Designing an antibody against the protease Prp

The target is Prp, a ribosomal-processing cysteine protease from Phascolarctobacterium, and the sequence used may be one domain of it.

Target sequence: MIRYELNMTPNDIDLKIAGHDEEHSKEFHAVCGMVSAVSQSCVYGIVHFCDDYELAEYAPGRIRVKAKNQPTARALCLSCVAGLNAIKQQFPSDFEG

The binder is an antibody Fv that starts as: VH: EVQLQESGPSLVKPSQTLSLTCSVTGVSIDNFVLNWIRKFPGNKFEYMGYIFDPSFISYNPSLKSRISFTRDTSKNQFYLKLNSVTTEDTATYYCAIFGLGIWGAGTTVTVSS VL: DVVMTQSPVSLPVSLGDQASISCRSSQSLLNDNGYSYLHWFLQKPGQSPKLLIYKTSNRASGVPDRFSGSGSGTDFTFKISRVEAEDLGVYFCFQKFQSYYTFGGGTKLEIK

This is the structural model for those sequences.
């Protein structure tokens, strides 16, 4: 099951996305593709535009981005979560919680 | 210990393609931004760009018509090709992983007839 | 492009002296989080560049506390409190704007 969490303080960002490589069904496989596209777009933006970040996890079905809360990193991570929220709204049974 | 080592020809003729390899030990290249930099005579550094993965590469605009980056995660190597070289491409070429603060020692390439 | 202007070009010193190097950027490097992402490295002849200071004032791992950095925005300073023979070489500032790094022209620290 797909899960994601964004923890944001005034100084720090911690974005976790996982479970998008697990195989359950044809629908789940397609939803994993959507989640992968959204999360990968965020990672590319982070590596291109941001200075102070760490890819604490970066593997198929597991992403953890830790960054200082600079305006660009904040916008990229909030945009990513907005995309994941939209996917979850359409396919709630493929996500945890 | 993480180490980067550049390799390739020390002499290239004008109009040919310069090909360089960066070999990485001590860490998998999969999760890092992989950079190329060159230093001209006179201590002038020029950033050439990076590869993160095959779908995400950034080139210095001044070089983008002539340059390409690739990588091979199975060999833990990444590569530079620079086409149509001239004597102005004579430099010491470095690979680097800035996220780790690590550079290679550099390889000097002379473009000369 | 962000232009980095470094001075002096050459800095002759005696061992044990204090050394001070200036770096100026053509635009502010200050983020709203209070950090300026300006970095310093040393290159000795025939050796790999060695990162010394990152984010203006943070020493890289294994860098002695005689090295320090300061500044904000457009004006940055690198200092060595007591120069040792191993410190000789060329010092560079550099920064990243979007995907591009730009570099200062270097300061050669050499014996008087």
């Amino acid at each position: 099951m797909i899960r994601y969490e964004l923890n944001m303080t005034p100084n720090d960002i911690d974005l976790k996305i996982a479970g998008h490589d697990e195989e359950h069904s044809k629908e789940f496989h397609a939803v994993c593709g959507m989640v992968s596209a959204v999360s990968q777009s965020c990672v590319y933006g982070i590596v291109h535009f941001c200075d102070d970040y760490e890819l604490a996890e970066y593997a198929p079905g597991r992403i953890r981005v830790k960054a200082k809360n600079q305006p660009t990193a904040r916008a990229l991570c909030l945009s990513c979560v907005a995309g994941l929220n939209a996917i979850k709204q359409q396919f709630p049974s493929d996500f945890e919680g | 210990e993480v180490q980067l080592q550049e390799s390739g020809p020390s002499l290239v003729k004008p109009s040919q393609t310069l090909s360089l390899t960066c070999s990485v030990t001590g860490v998998s290249i999969d999760n890092f931004v992989l950079n190329w930099i060159r230093k001209f005579p006179g201590n002038k550094f020029e950033y050439m760009g990076y590869i993160f993965d095959p779908s995400f590469i950034s080139y210095n605009p001044s070089l983008k018509s002539r340059i390409s980056f690739t990588r091979d995660t199975s060999k833990n190597q990444f590569y530079l090709k620079l086409n149509s070289v001239t004597t102005e491409d004579t430099a010491t070429y470095y690979c680097a992983i800035f996220g780790l603060g690590i550079w290679g020692a550099g390889t000097t390439v002379t473009v000369s007839s | 492009d962000v232009v980095m202007t470094q001075s002096p070009v050459s800095l002759p010193v005696s061992l044990g002296d204090q050394a001070s190097i200036s770096c100026r950027s053509s635009q502010s490097l200050l983020n709203d989080n209070g950090y300026s992402y300006l970095h310093w490295f040393l290159q000795k002849p025939g050796q790999s560049p060695k990162l010394l200071i990152y984010k203006t004032s943070n020493r890289a791992s294994g860098v002695p506390d005689r090295f320090s950095g300061s500044g904000s925005g457009t004006d940055f300073t690198f200092k060595i409190s007591r120069v040792e023979a191993e410190d000789l070489g060329v010092y560079f500032c550099f920064q990243k704007f979007q995907s591009y790094y730009t570099f200062g022209g270097g300061t050669k620290l050499e014996i008087k």

The target's site includes a helical face bearing Val43, Tyr44, Val47 and His48, strand residues Tyr53, Leu55 and Tyr58, an acidic loop with Asp51 and Asp52, and a stretch from Lys68 to Thr72. At the start, heavy-chain CDR-H2 covers the helical face, while the light chain meets the acidic loop.

All structures and binding changes here come from computation, not from the lab. Antibody residues are numbered sequentially along each chain. Each variant is built on the working design, the best so far, and its mutations are kept only if it does better.

Should a variant with heavy-chain Asn31Lys and Ser58Asp bind worse than the starting design? No, it is predicted to bind better, and it becomes the working design. In CDR-H1, Lys31 keeps the contact with target Tyr58 but moves its hydrogen bond from that residue's backbone to the backbone of target Leu55. Heavy-chain Asp58 rests against target His48, which serine only grazed. A carboxylate can suit a neighboring histidine, but either mutation could explain the gain.

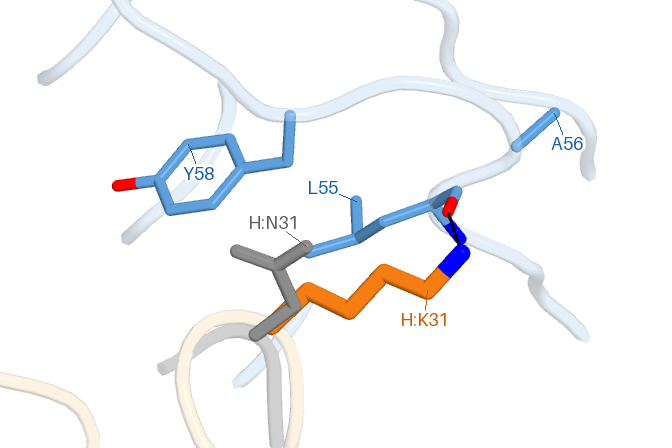
Heavy-chain Asn31Lys near target Leu55, Ala56 and Tyr58, with the old side chain gray, the new one orange and the target's residues blue. Each close-up shows one of several predicted models, with close polar atoms joined by dashes; the text counts only contacts that most of the models share.

Is combining heavy-chain Tyr50Leu, Phe52Tyr and Ser55Thr with light-chain Lys96Arg beneficial, detrimental or neutral? Strongly detrimental, by prediction. No reliable complex emerges, so only the old contacts offer clues. Heavy-chain Tyr50 hydrogen-bonded to target His48, which leucine cannot do, and Phe52 lay among target Val43, Tyr44, Val47, Leu55 and Tyr58, where an added hydroxyl may fit poorly.

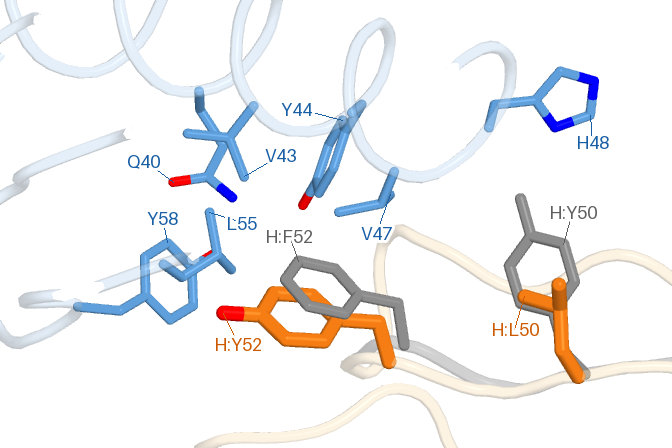
Heavy-chain Phe52Tyr and Tyr50Leu, laid onto the earlier pose, near target Val43, Tyr44, Val47 and His48.

Do heavy-chain Phe52Leu and Phe56Val with light-chain Asp32Tyr and Tyr37Asn leave binding intact? No, they severely impair predicted binding, and the pose becomes uncertain. Both CDR-H2 phenylalanines covered target Tyr44 and Val47, and smaller side chains probably leave gaps. The light-chain mutations also alter contacts with target Pro71, Thr72 and the acidic loop, so the blame cannot be placed.

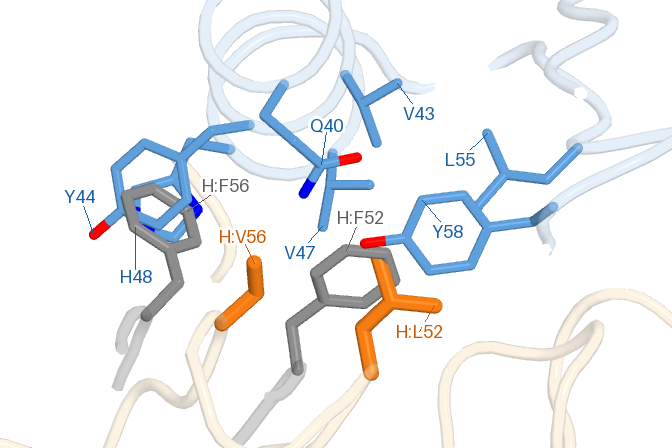
Heavy-chain Phe52Leu and Phe56Val beside target Tyr44, Val47, His48 and Tyr58.

Would heavy-chain Asp53Tyr with light-chain Tyr37Asn, Lys55Tyr and Gln98Met weaken binding? Yes, the predicted loss is large. The antibody cannot be placed with confidence. Heavy-chain Asp53 hydrogen-bonded to target Tyr44, light-chain Lys55 formed a salt bridge with target Asp52, and light-chain Gln98 touched target Phe49. Swapping both charged residues for bulky neutral rings plausibly contributes.

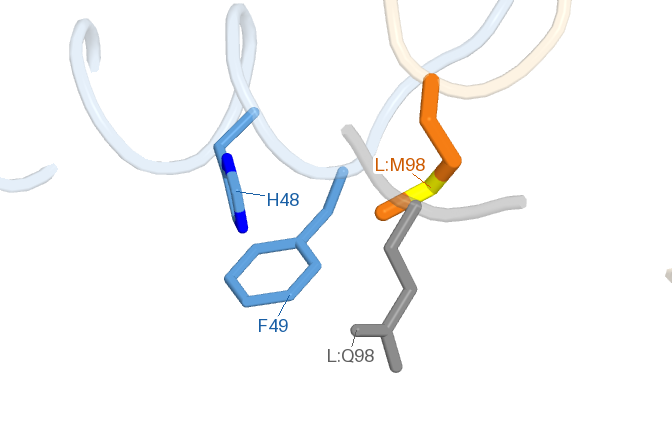
Light-chain Gln98Met near target His48 and Phe49.

How would you class heavy-chain Tyr50Leu with light-chain Gln98Ser: helpful, harmful or neutral? Harmful, according to the prediction. Heavy-chain Leu50 loses the hydrogen bond to target His48 and finds no lasting replacement. The short light-chain Ser98 leaves target Phe49 and only brushes His48. Heavy-chain Lys31 also loses its contacts, suggesting a wider shift that new light-chain Asn33 contacts with target Pro71 and Thr72 do not offset.

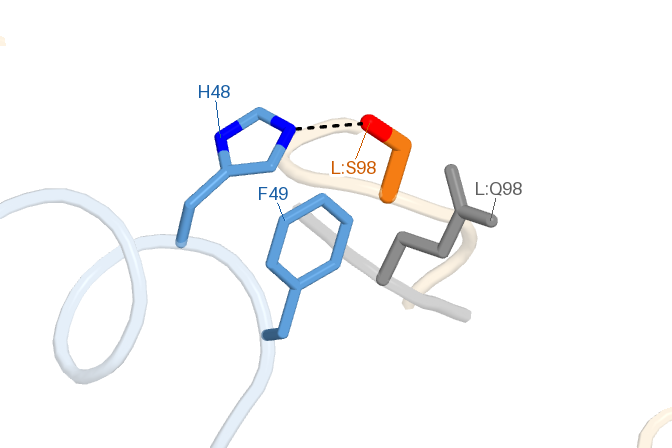
Light-chain Gln98Ser beside target His48 and Phe49.

Does binding survive heavy-chain Lys31Val with light-chain Tyr37Asn? Yes, it is predicted to improve, and both mutations join the working design. Heavy-chain Val31 trades a backbone hydrogen bond for nonpolar contact with target Leu55. Light-chain Asn37 hydrogen-bonds to target Asp51, whereas tyrosine leaned on Asp51 and bonded to Asp52. Hydrogen bonds also appear from heavy-chain Asp53 to target Tyr58 and from light-chain Asn33 to target Thr72. In hindsight, the earlier losses involving Tyr37Asn probably owed more to its companions.

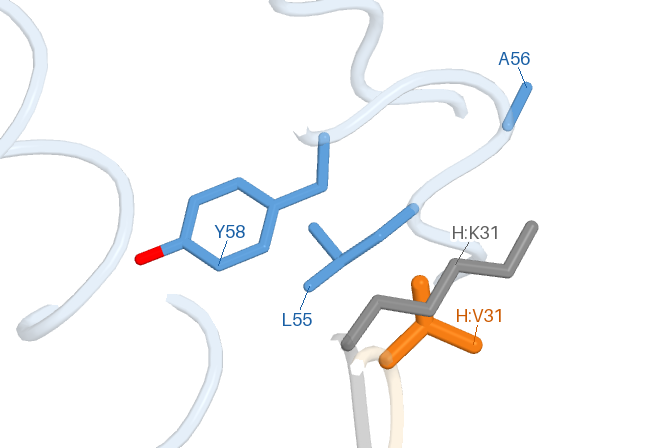
Heavy-chain Lys31Val near target Leu55, Ala56 and Tyr58.

Should heavy-chain Asp53Asn with light-chain Tyr35Lys bind worse than the working design? Yes, far worse in the model. Heavy-chain Asn53 keeps the hydrogen bond to target Tyr58 but loses Tyr44, perhaps because an amide is a weaker acceptor than a carboxylate. Light-chain Tyr35 lay against target Asp51 and hydrogen-bonded to it. Lysine, despite its complementary charge, makes no stable contact.

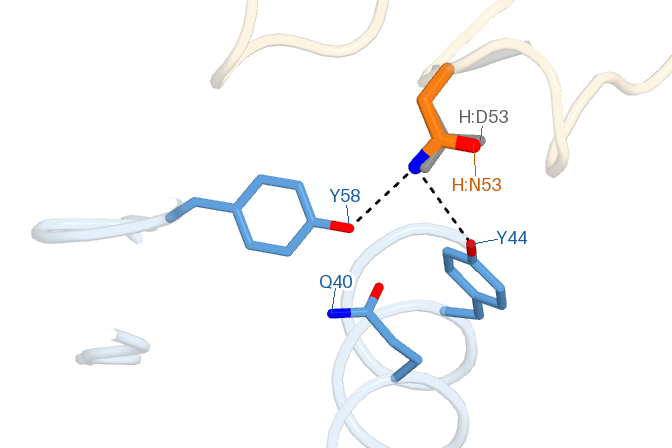
Heavy-chain Asp53Asn near target Gln40, Tyr44 and Tyr58.

Is heavy-chain Val31Pro with light-chain Tyr35Glu beneficial, detrimental or neutral? The prediction is heavily detrimental. Heavy-chain Pro31 keeps only a faint touch on target Leu55. Light-chain Glu35 gains a salt bridge with target Lys68, but gives up Asp51 and sits close to the negative Asp52. Repulsion and lost contacts may together outweigh the new ion pair.

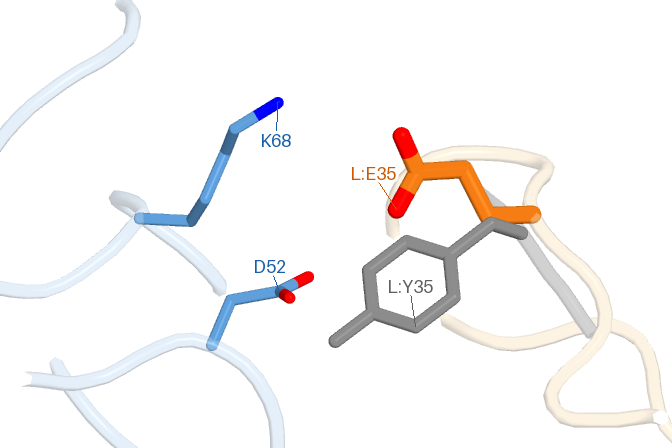
Light-chain Tyr35Glu near target Asp52 and Lys68, with the old binder laid onto the new pose.

Do heavy-chain Phe56Leu and light-chain Tyr35Thr preserve binding? No, predicted binding falls. Heavy-chain Leu56 still meets target Tyr44 and Val47 but no longer reaches His48. Light-chain Thr35 has a hydroxyl, yet appears too short to engage target Asp51. Both mutations keep some of the old chemistry while losing reach.

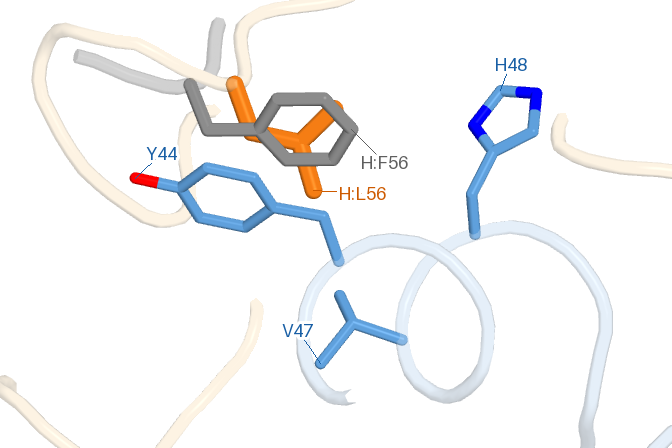
Heavy-chain Phe56Leu beside target Tyr44, Val47 and His48.

Would you expect heavy-chain Val31Thr and Phe56Ile to bind less well? Yes, the computed drop is steep. There is no trustworthy pose to inspect. Threonine puts a hydroxyl where valine met target Leu55, and isoleucine lacks the flat ring that spanned target Tyr44, Val47 and His48. Either could matter.

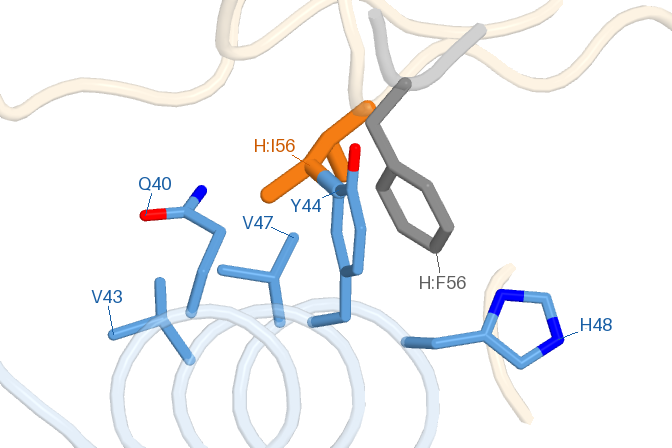
Heavy-chain Phe56Ile near target Tyr44, Val47 and His48.

Do light-chain Tyr35Asn, Asn37Ile, Lys55Phe and Ser99Gly help, hurt or change nothing? They are predicted to hurt badly. The binding arrangement is unresolved, but all the old residues made polar contacts: Tyr35 and Asn37 with target Asp51, Lys55 with target Asp52, and Ser99 with the backbone of target His48. Isoleucine and phenylalanine are unlikely partners for carboxylates.

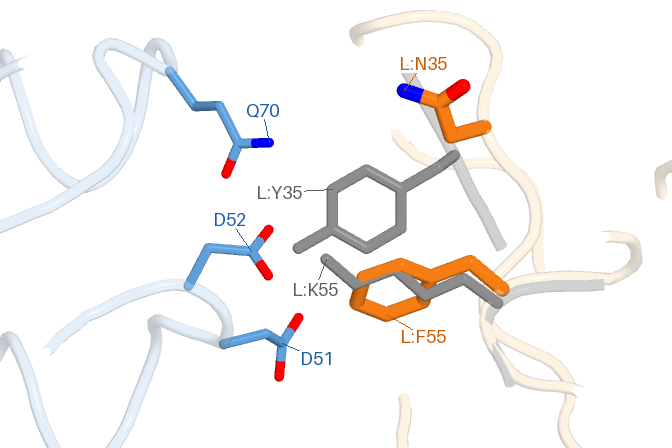
Light-chain Lys55Phe and Tyr35Asn, laid onto the earlier pose, near target Asp51, Asp52 and Gln70.

Does binding hold up under heavy-chain Phe56Ile and light-chain Ser99Met? No, it is modelled as much weaker. Heavy-chain Ile56 retains only target Tyr44. Light-chain Met99 still touches target His48 but loses serine's hydrogen bond to its backbone. Heavy-chain Val31, Val33 and Phe52 also shed contacts, suggesting that the whole hydrophobic patch loosens.

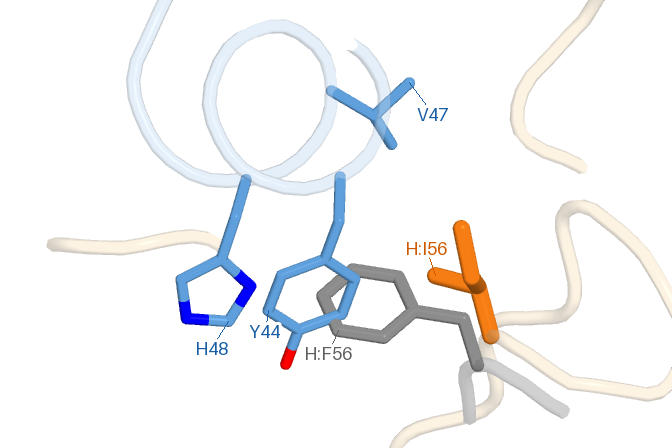
Heavy-chain Phe56Ile beside target Tyr44, Val47 and His48.

Should heavy-chain Asp53Glu and Ser55Arg with light-chain Asn31Ala and Tyr35Leu reduce binding? Yes, sharply, in the prediction. No dependable structure results. Glutamate keeps the charge of heavy-chain Asp53 but may overshoot target Tyr44 and Tyr58, while light-chain Leu35 cannot hydrogen-bond to target Asp51 through its side chain. The other two positions made only marginal contacts, though arginine adds considerable bulk.

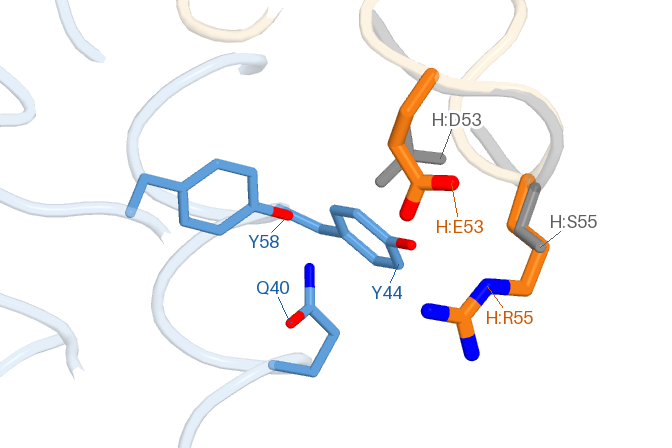
Heavy-chain Asp53Glu and Ser55Arg, laid onto the earlier pose, near target Gln40, Tyr44 and Tyr58.

Are heavy-chain Phe52Met and Phe56Ile with light-chain Tyr35Thr and Lys55Arg beneficial, detrimental or neutral? Very detrimental, as computed. The model settles on no convincing complex. Aromatic rings disappear from both the target's helical face and its Asp51. Arginine could in principle still pair with target Asp52, so this variant says little about that swap alone.

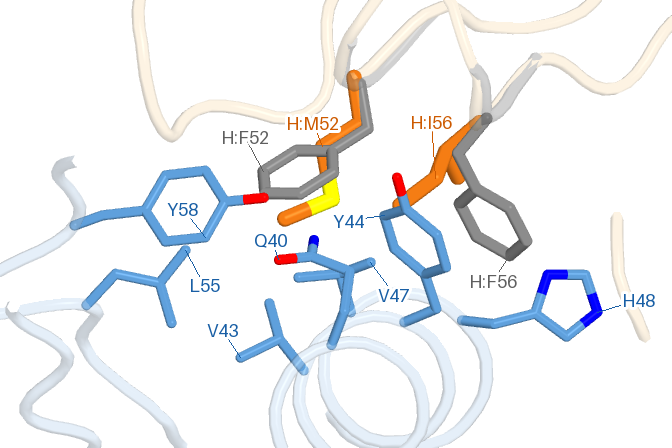
Heavy-chain Phe52Met and Phe56Ile, laid onto the earlier pose, near target Tyr44, Val47, His48 and Tyr58.

Do light-chain Asn31Arg and Lys55Leu leave binding intact? No, predicted binding suffers greatly, and the pose is in doubt. Light-chain Asn31 only skimmed target Asp51, so arginine might seem a useful addition. Leucine, however, removes the salt bridge to target Asp52. That loss is a plausible cause, though arginine could also crowd the loop.

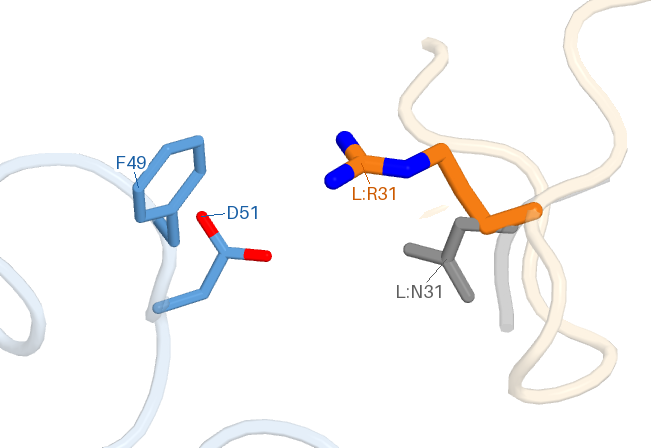
Light-chain Asn31Arg, laid onto the earlier pose, near target Phe49 and Asp51.

Should heavy-chain Val31Asn and Phe52Leu bind worse than the working design? Yes, the variant is expected to be weaker. Restored Asn31 hydrogen-bonds to the backbone of target Ala56 in place of valine's contact with Leu55. Leu52 keeps target Leu55 and Tyr58 but loses Val43, Tyr44 and Val47. Phenylalanine's size seems to let it bridge helix and strand.

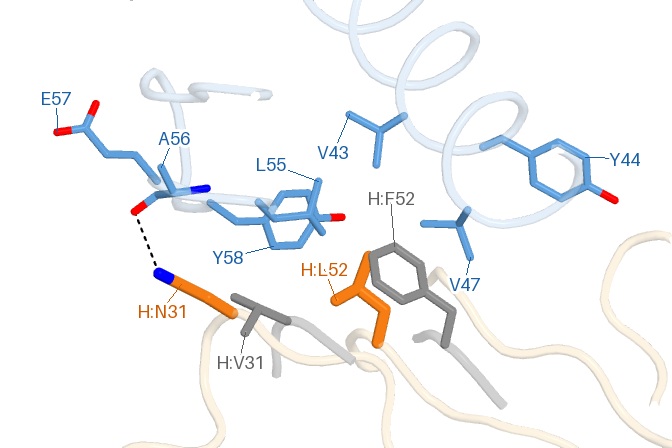
Heavy-chain Phe52Leu and Val31Asn near target Tyr44, Val47, Leu55, Ala56 and Tyr58.

Are heavy-chain Phe98Leu and Gly99Arg with light-chain Asp32Val and Thr56Asn helpful, harmful or neutral? Helpful, by prediction, and all four enter the working design. In CDR-H3, Gly99 had no lasting contact, whereas Arg99 lies against target Asp51 and Tyr53 and hydrogen-bonds to Tyr53's side chain and backbone. Its reach and positive charge make it the likeliest contributor, although it is not tested alone. Light-chain Val32 only grazes target Pro71 and Thr72, and the other two positions make no stable target contact before or after.

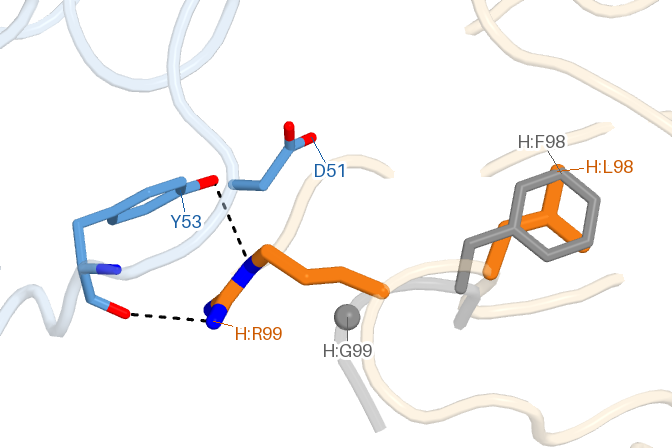
Heavy-chain Gly99Arg and Phe98Leu near target Asp51 and Tyr53.

Does binding withstand heavy-chain Phe52Tyr and Asp58Glu? No, these conservative-looking mutations bring a large predicted loss, with no credible pose. Heavy-chain Asp58 was by now hardly touching target His48, while Phe52 sat amid the hydrophobic patch. Burying a hydroxyl there is the more plausible problem, but a role for glutamate is not excluded.

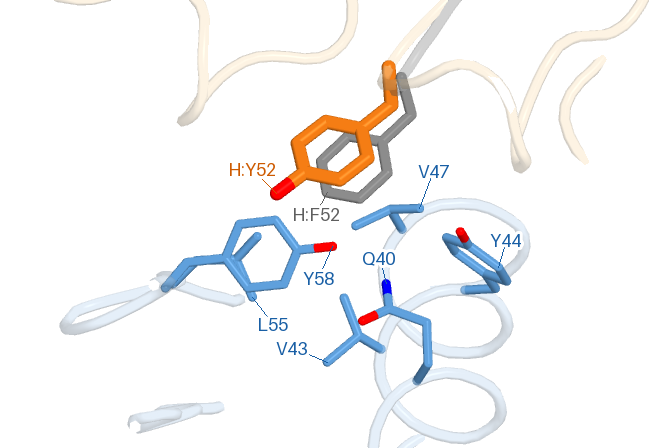
Heavy-chain Phe52Tyr, laid onto the earlier pose, near target Val43, Tyr44, Val47, Leu55 and Tyr58.

The best design overall carries heavy-chain Asn31Val, Ser58Asp, Phe98Leu and Gly99Arg, and light-chain Asp32Val, Tyr37Asn and Thr56Asn. It is predicted to bind far better than the start, with a confidently modelled interface.

Final sequence: VH: EVQLQESGPSLVKPSQTLSLTCSVTGVSIDVFVLNWIRKFPGNKFEYMGYIFDPSFIDYNPSLKSRISFTRDTSKNQFYLKLNSVTTEDTATYYCAILRLGIWGAGTTVTVSS VL: DVVMTQSPVSLPVSLGDQASISCRSSQSLLNVNGYSNLHWFLQKPGQSPKLLIYKNSNRASGVPDRFSGSGSGTDFTFKISRVEAEDLGVYFCFQKFQSYYTFGGGTKLEIK

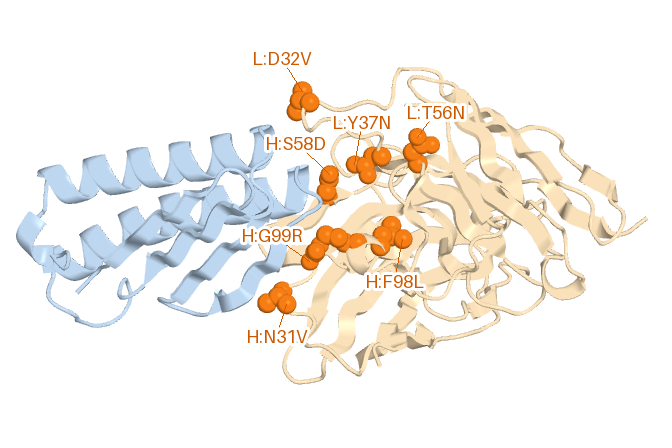
The whole final complex, with the target pale blue, the binder pale orange and side chains that differ from the start as orange spheres.

What does this target want from a binder? Mutations always came in groups, so each preference is an inference. On the target's helix and neighboring strand, the predictions favor phenylalanines at heavy-chain 52 and 56, flanked by compact valines at 31 and 33. They also favor heavy-chain Tyr50 and Asp53 as hydrogen-bond partners for target His48 and Tyr44, and a small polar light-chain Ser99 beside His48.

Around the acidic loop, they favor well-placed donors and positive charges: light-chain Tyr35, Asn37 and Lys96 for target Asp51, light-chain Lys55 for target Asp52, and heavy-chain Arg99 reaching target Asp51 and Tyr53. Light-chain Asn33 adds hydrogen bonds to target Thr72.

The predictions argue against shrinking either phenylalanine, adding a hydroxyl at heavy-chain 52, placing an acid beside target Asp52, or replacing heavy-chain Asp53 or light-chain Tyr35 or Lys55. Even chemically similar replacements appear in weaker variants, which suggests that shape and reach matter here as much as charge.